Biochemist: What is the target, and where is the site?

Structural biologist: It is a U-box domain-containing protein from Emiliania huxleyi. The site is mostly loops, bordered by a helix. Our binder is a nanobody, numbered sequentially along its chain. All structures and binding effects here are computed from modelled interfaces, not measured.

Biochemist: The target sequence is: ERPTEHICPISLQRMIEPVIAADGRTYERTAIQEWFFRGRLDSPCTREQMPHRELVPNHALRVLIRDWAQ

The starting nanobody is: QVQLVETGGGLVQAGGSLRLSCAASGSTSSILSVGWFRQAPGKEREFVATITAIGGMKYYADSVKGRFTISRDNGKNMVYLQMHSLKPEDTAIYYCAATLYTRRNIGGFEIYWGQGTQVTVSS

Co-folded model of the target and the binder:
């Protein structure tokens, strides 16, 4: 059973490139980038405004997702 | 809390079409995305399609691109999966799922699942 934390809350897919947004939450890079591209600056999860659009790779989670055996 | 109810499953011939519906009730204003997953006997549940509640961003599994279309009707809290060119390998129980944001968990969201509807594609 794959942990919910491996799933992007926007796309509902297993993340390949997990990134941390300004709300402290992790998303699939392309999904959160599309959210920003469509003019949204609020958190997809909380709807509160985010102070910036910078995204930081979540390297630890990427490894956990890639190496999931079950 | 939301409840999700799938309808529209059934038996269809290969090459046929079917439309699944997912009705959401409860705290529906908290829904971020609604999607469809499917599970065939002896296989893991797999992603099929997702649509976001805001912005209408859509995502599809490669295996269904060009054949399935996800859509929504915000006024009725309904999400649809229109399936065309059905193949026997599309036979599965189809589940509606929704992600909900939560203020109770800084890093968290919740996924709610329906009970599923059977789609059977005969050759």
């Amino acid at each position: 059973e794959r942990p919910t934390e491996h799933i992007c809350p926007i796309s509902l897919q297993r993340m390949i490139e997990p990134v941390i947004a300004a709300d402290g939450r992790t998303y699939e890079r392309t999904a959160i980038q599309e959210w920003f591209f469509r003019g949204r600056l609020d958190s997809p999860c909380t709807r509160e405004q985010m102070p910036h659009r910078e995204l930081v790779p979540n390297h630890a989670l990427r490894v956990l997702i890639r190496d999931w055996a079950q | 809390q939301v409840q999700l109810v799938e309808t529209g499953g059934g038996l269809v011939q290969a090459g046929g079409s079917l439309r699944l519906s997912c009705a959401a009730s409860g705290s529906t204003s908290s829904i971020l995305s609604v999607g469809w997953f499917r599970q065939a006997p002896g296989k893991e549940r797999e992603f099929v399609a997702t649509i976001t509640a805001i912005g209408g961003m859509k995502y599809y599994a490669d295996s269904v691109k060009g054949r399935f279309t996800i859509s929504r009707d915000n006024g009725k809290n309904m999400v649809y999966l229109q399936m065309h060119s059905l193949k026997p390998e599309d036979t599965a129980i189809y589940y509606c799922a929704a992600t909900l944001y939560t203020r109770r968990n800084i890093g968290g969201f919740e996924i709610y699942w329906g009970q599923g509807t059977q789609v059977t594609v005969s050759s």

Each round changes the best design so far, the incumbent. What does S33W+V34M do to the complex?

Structural biologist: It greatly weakens predicted binding, leaving no reliable pose. In CDR1, Ser33 hydrogen-bonds to the backbone of target Ile10 and rests against Leu12, which Val34 only grazes. Tryptophan may not fit, but the changes aren't separated.

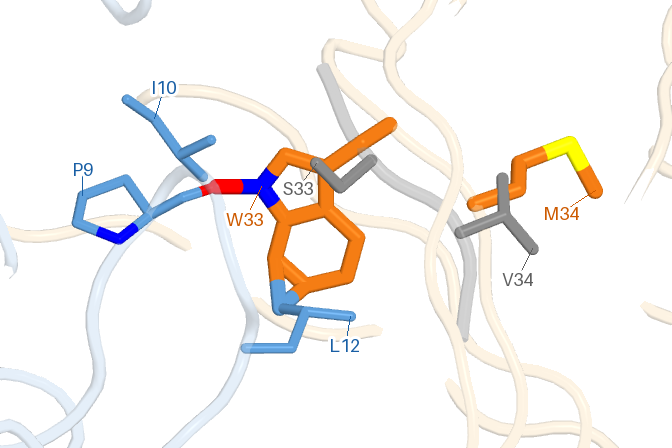
S33W+V34M near target Pro9, Ile10 and Leu12, with old side chains gray, new ones orange and target residues blue, as in all close-ups. Only one of the repeated predictions is pictured each time, with dashes for its possible hydrogen bonds; some don't hold up in repeat predictions, and the text doesn't count them.

Biochemist: Is G55I favourable?

Structural biologist: Neutral, as predicted. In CDR2, isoleucine keeps glycine's backbone hydrogen bond to target Arg38 and adds packing against Trp35, Arg38 and Arg40. The extra contact brings no evident benefit, so Gly55 stays.

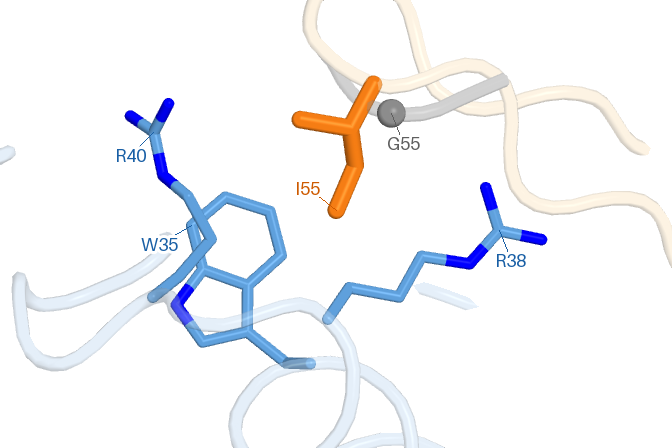
G55I beside target Trp35, Arg38 and Arg40.

Biochemist: Weaker or stronger with M57E+F109S?

Structural biologist: Much weaker in the model, with no dependable pose. Met57 in CDR2 lies against target Glu34, Trp35 and Arg38, while Phe109 in CDR3 covers Thr4 and Pro9. Placing an acid near Glu34 or losing the ring could each be costly.

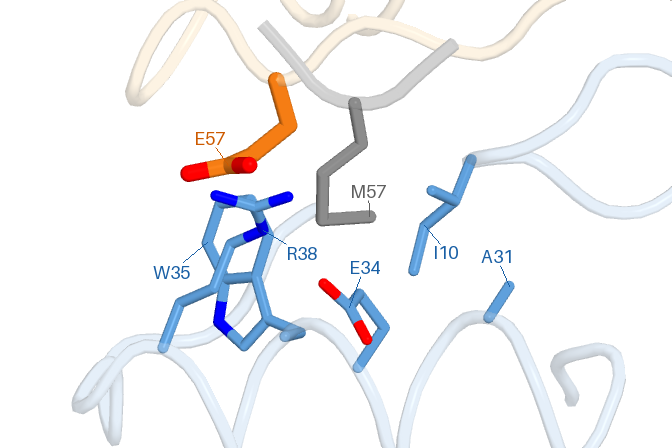
M57E near target Glu34, Trp35 and Arg38.

Biochemist: How does T99S affect the complex?

Structural biologist: It strengthens predicted binding and becomes the incumbent. This CDR3 residue keeps its packing and hydrogen bond with target Pro9 but releases Leu12, as does binder Phe47. Binder Tyr59 gains contact with Ile10. Perhaps dropping a methyl lets the target loop settle better.

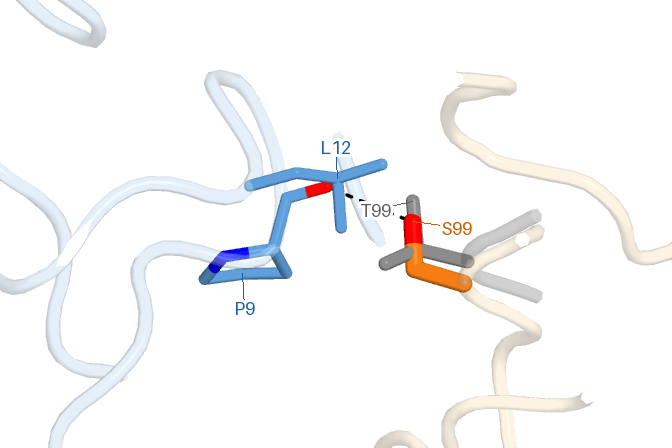
T99S beside target Pro9 and Leu12.

Biochemist: Does G55L help?

Structural biologist: It is predicted to be neutral and isn't kept. Like isoleucine, leucine adds packing on target Trp35, Arg38 and Arg40 and preserves the backbone bond. Binder Thr52 gains Ile10, but Ile54 loses Arg40, Met57 loses Trp35, and Ile31 loses its bond to Arg47. It looks like an even trade.

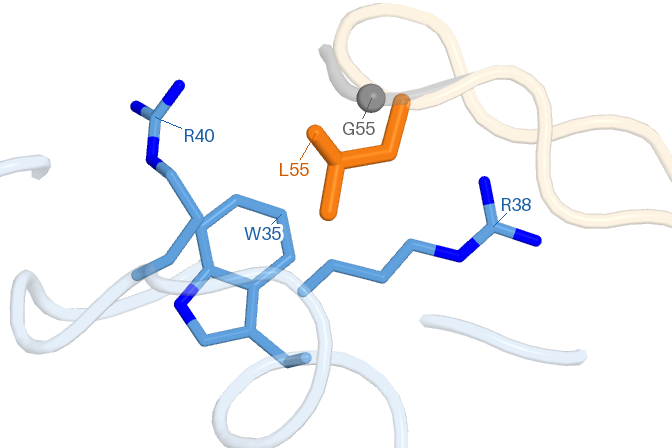
G55L with target Trp35, Arg38 and Arg40.

Biochemist: Stronger or weaker with T52K+F109L?

Structural biologist: Far weaker by prediction, and the pose shifts. Position 52 in CDR2 goes from grazing target Ile10 to grazing Gln13, while residue 109 leaves Thr4 and Pro9 for Cys45. Binder Ile31 and Thr50 lose their hydrogen bonds, and Leu32 loses Cys45. Either change could be responsible.

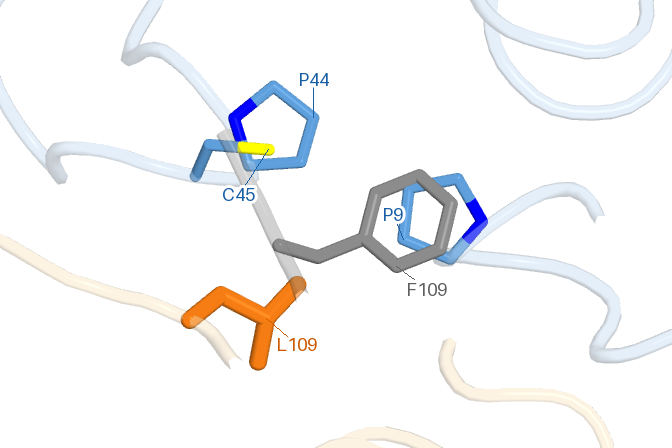
F109L near target Pro9, Pro44 and Cys45, with the old binder laid onto the new pose.

Biochemist: What does A97W do?

Structural biologist: It sharply weakens modelled binding. Ala97, at the base of CDR3, scarcely reaches target Leu12. Tryptophan packs against it, and framework Phe47 regains that contact while Phe37 loses it. Crowding is plausible, though the contacts alone don't explain so large a loss.

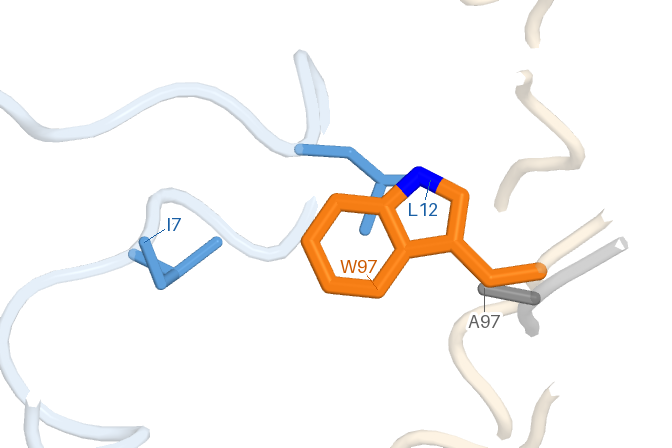
A97W beside target Ile7 and Leu12.

Biochemist: Is G35E a favourable change?

Structural biologist: No, it is predicted to be highly unfavourable, and no convincing pose emerges. Gly35 in CDR1 just brushes target Leu12. Glutamate probably forces bulk and charge into a greasy spot that glycine leaves open.

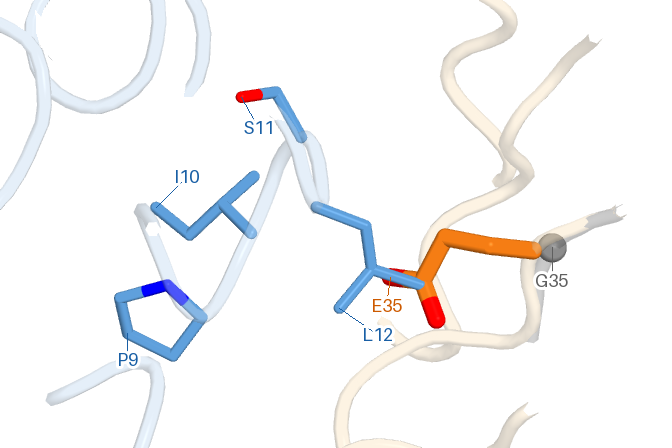
G35E near target Pro9 through Leu12, with the variant laid onto the earlier pose.

Biochemist: Weaker or stronger with T50V+Y59F?

Structural biologist: Neither, the model says, so the incumbent stands. Both CDR2 residues lose a hydroxyl. Val50 still packs on target Ser11 and Leu12, without threonine's bond to the Ser11 backbone. Phe59 keeps Ser11, trades Ile10 for Ala31 and loses tyrosine's bond to Glu34. Binder Ile31 and Ser33 also drop bonds to Arg47 and Pro9, respectively, so these bonds appear dispensable here.

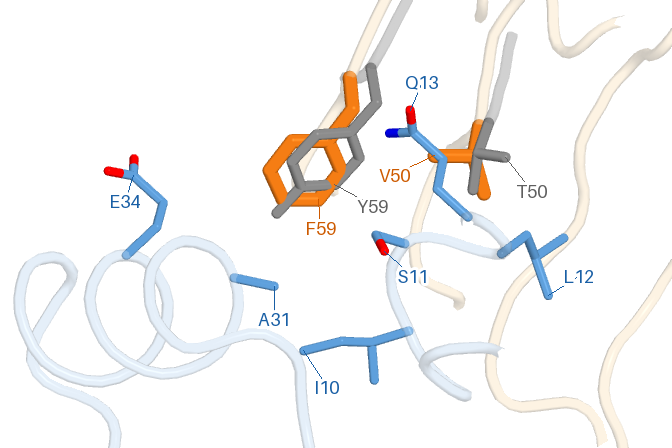
T50V+Y59F with target Ser11, Leu12, Ala31 and Glu34.

Biochemist: What is the effect of L32I?

Structural biologist: Predicted binding strengthens, giving a new incumbent. Leu32 in CDR1 touches target Cys45, and isoleucine reaches Pro9 as well, although binder Ile54 loses Arg40. Branching nearer the backbone may suit this nonpolar patch.

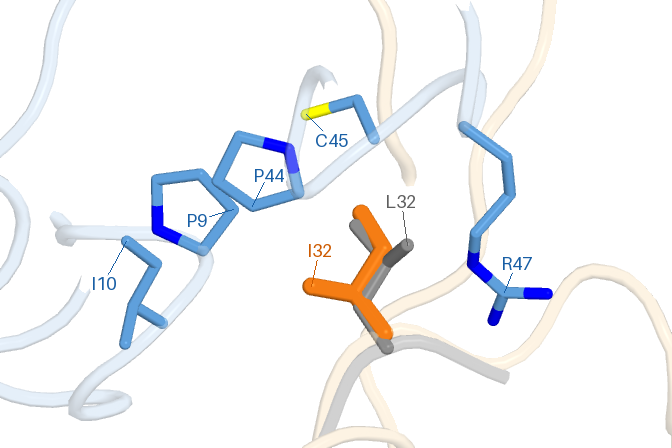
L32I near target Pro9, Pro44 and Cys45.

Biochemist: Would I31T be favourable?

Structural biologist: It comes out neutral in the prediction and isn't adopted. Ile31 in CDR1 bonds to target Arg47 through its backbone, whereas threonine makes no lasting contact. That bond again seems to matter little.

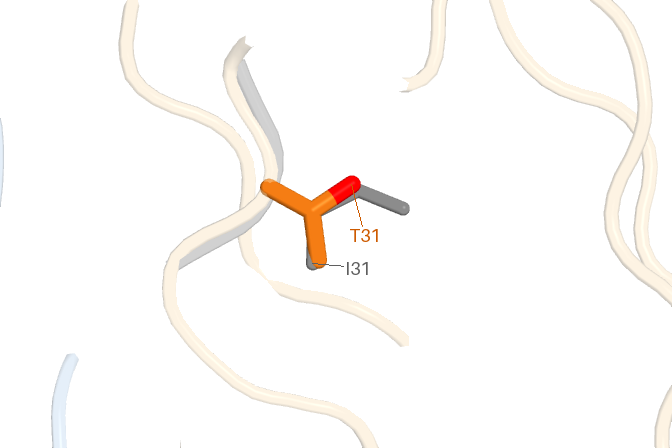
I31T, with no target residue close enough to be drawn.

Biochemist: Stronger or weaker with G55L+Y101R?

Structural biologist: Stronger, as modelled, and both enter the incumbent. In CDR3, Tyr101 packs on target Arg25, Cys45 and Thr46. Arginine keeps Cys45, hydrogen-bonds to the Pro44 backbone and lies against Arg47 despite their like charges. Leu55 makes the same contacts as before. Binder Ile32 gains Pro44 and Ile54 regains Arg40, while Ile31 loses Arg47 and Tyr59 loses Ile10. G55L alone was neutral earlier, which points toward the arginine, but Y101R is never tried by itself.

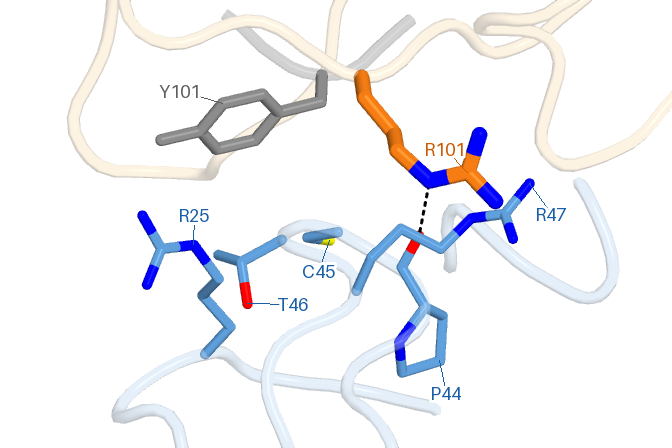
Y101R among target Arg25, Pro44, Cys45, Thr46 and Arg47.

Biochemist: What does S33M do to the complex?

Structural biologist: It severely weakens predicted binding, with no trustworthy pose. The binder's Ser33 now bonds to the backbones of target Pro9 and Ile10 and touches Leu12. Methionine is larger and lacks the hydroxyl. As with tryptophan, I infer there is too little room.

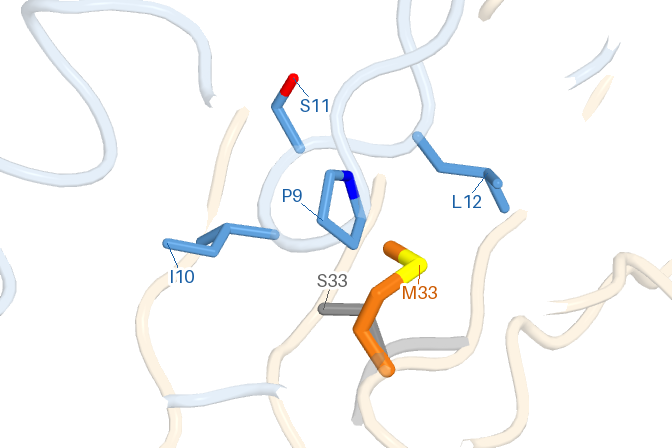
S33M near target Pro9, Ile10 and Leu12.

Biochemist: Is F109Y beneficial?

Structural biologist: Neutral in the model, so Phe109 remains. Tyrosine keeps the ring against target Thr4 and Pro9 and adds hydrogen bonds to the Thr4 and Ile7 backbones. They may merely replace bonds to water.

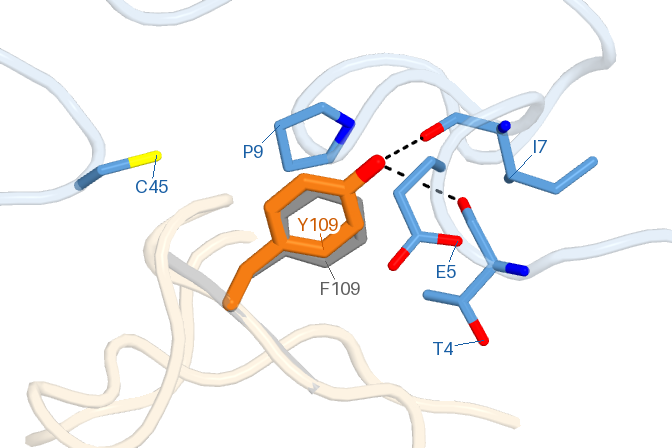
F109Y beside target Thr4, Ile7 and Pro9.

Biochemist: Weaker or stronger with L55M?

Structural biologist: Neither, by prediction, and leucine stays. Methionine reproduces the packing on target Trp35, Arg38 and Arg40 and the backbone bond to Arg38. This position seems indifferent among the nonpolar shapes tried.

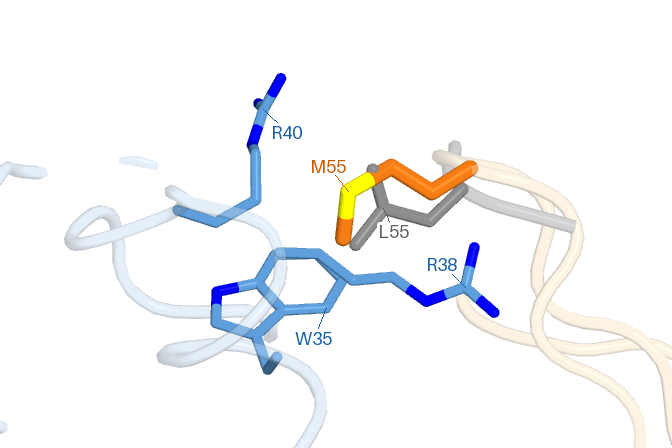
L55M with target Trp35, Arg38 and Arg40.

Biochemist: What does A97I+G107L do?

Structural biologist: Nothing notable to predicted binding, so neither is kept. Ile97, like alanine, hardly meets target Leu12. In CDR3, Gly107 skims Arg25 and Cys45, whereas leucine packs on Thr4 and Glu5 and bonds to Arg25 through its backbone. Binder Phe37 loses Leu12 and Ile111 loses Thr4 and Ile7, perhaps cancelling those gains.

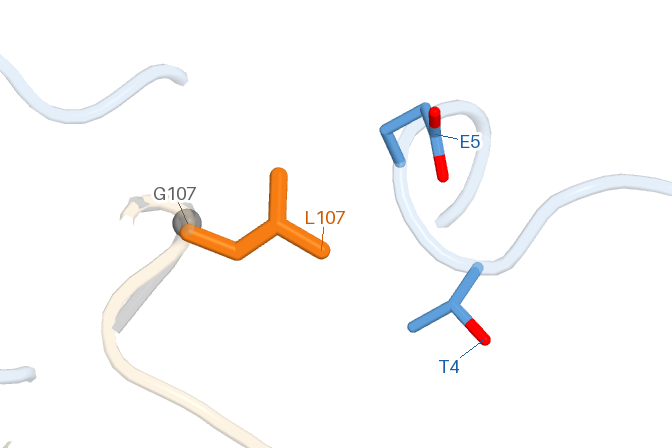
G107L beside target Thr4 and Glu5.

Biochemist: Which design is best overall?

Structural biologist: The one carrying L32I+G55L+T99S+Y101R. It is predicted to bind far better than the start, with a confidently modelled interface.

Its sequence is: QVQLVETGGGLVQAGGSLRLSCAASGSTSSIISVGWFRQAPGKEREFVATITAILGMKYYADSVKGRFTISRDNGKNMVYLQMHSLKPEDTAIYYCAASLRTRRNIGGFEIYWGQGTQVTVSS

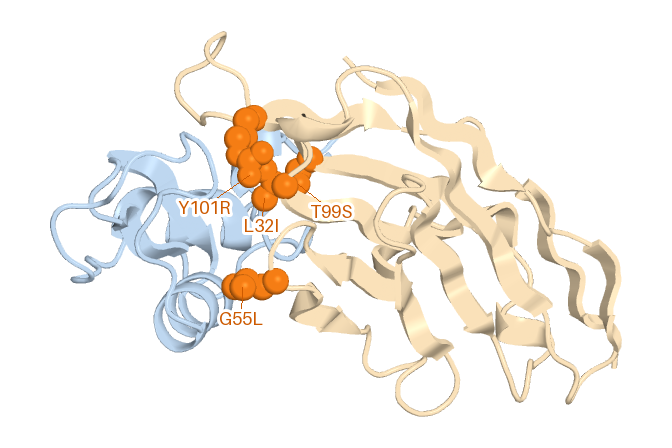
The final complex, with the target pale blue, the binder pale orange and side chains that differ from the start as orange spheres.

Biochemist: So what does this target want from a binder?

Structural biologist: The predictions favor a close fit around the target loop from Pro9 to Leu12. Small serines at binder positions 33 and 99 bond to its backbone, while Phe37, Thr50 and Ile111 meet Leu12. Ile32 bridges target Pro9, Pro44 and Cys45, and Arg101, favored in combination with Leu55, reaches the Pro44 backbone. An aromatic ring at 109 covers Thr4 and Pro9; serine and leucine there appear only in pairs that fare badly. Nonpolar Ile54, Leu55 and Met57 line the target's surface from Glu34 to Arg40, although 55 is permissive.

The predictions argue against bulk at binder position 33, glutamate at 35 and tryptophan at 97, all close to target Leu12. Extra packing or hydrogen bonds at the edges do not by themselves improve predicted binding.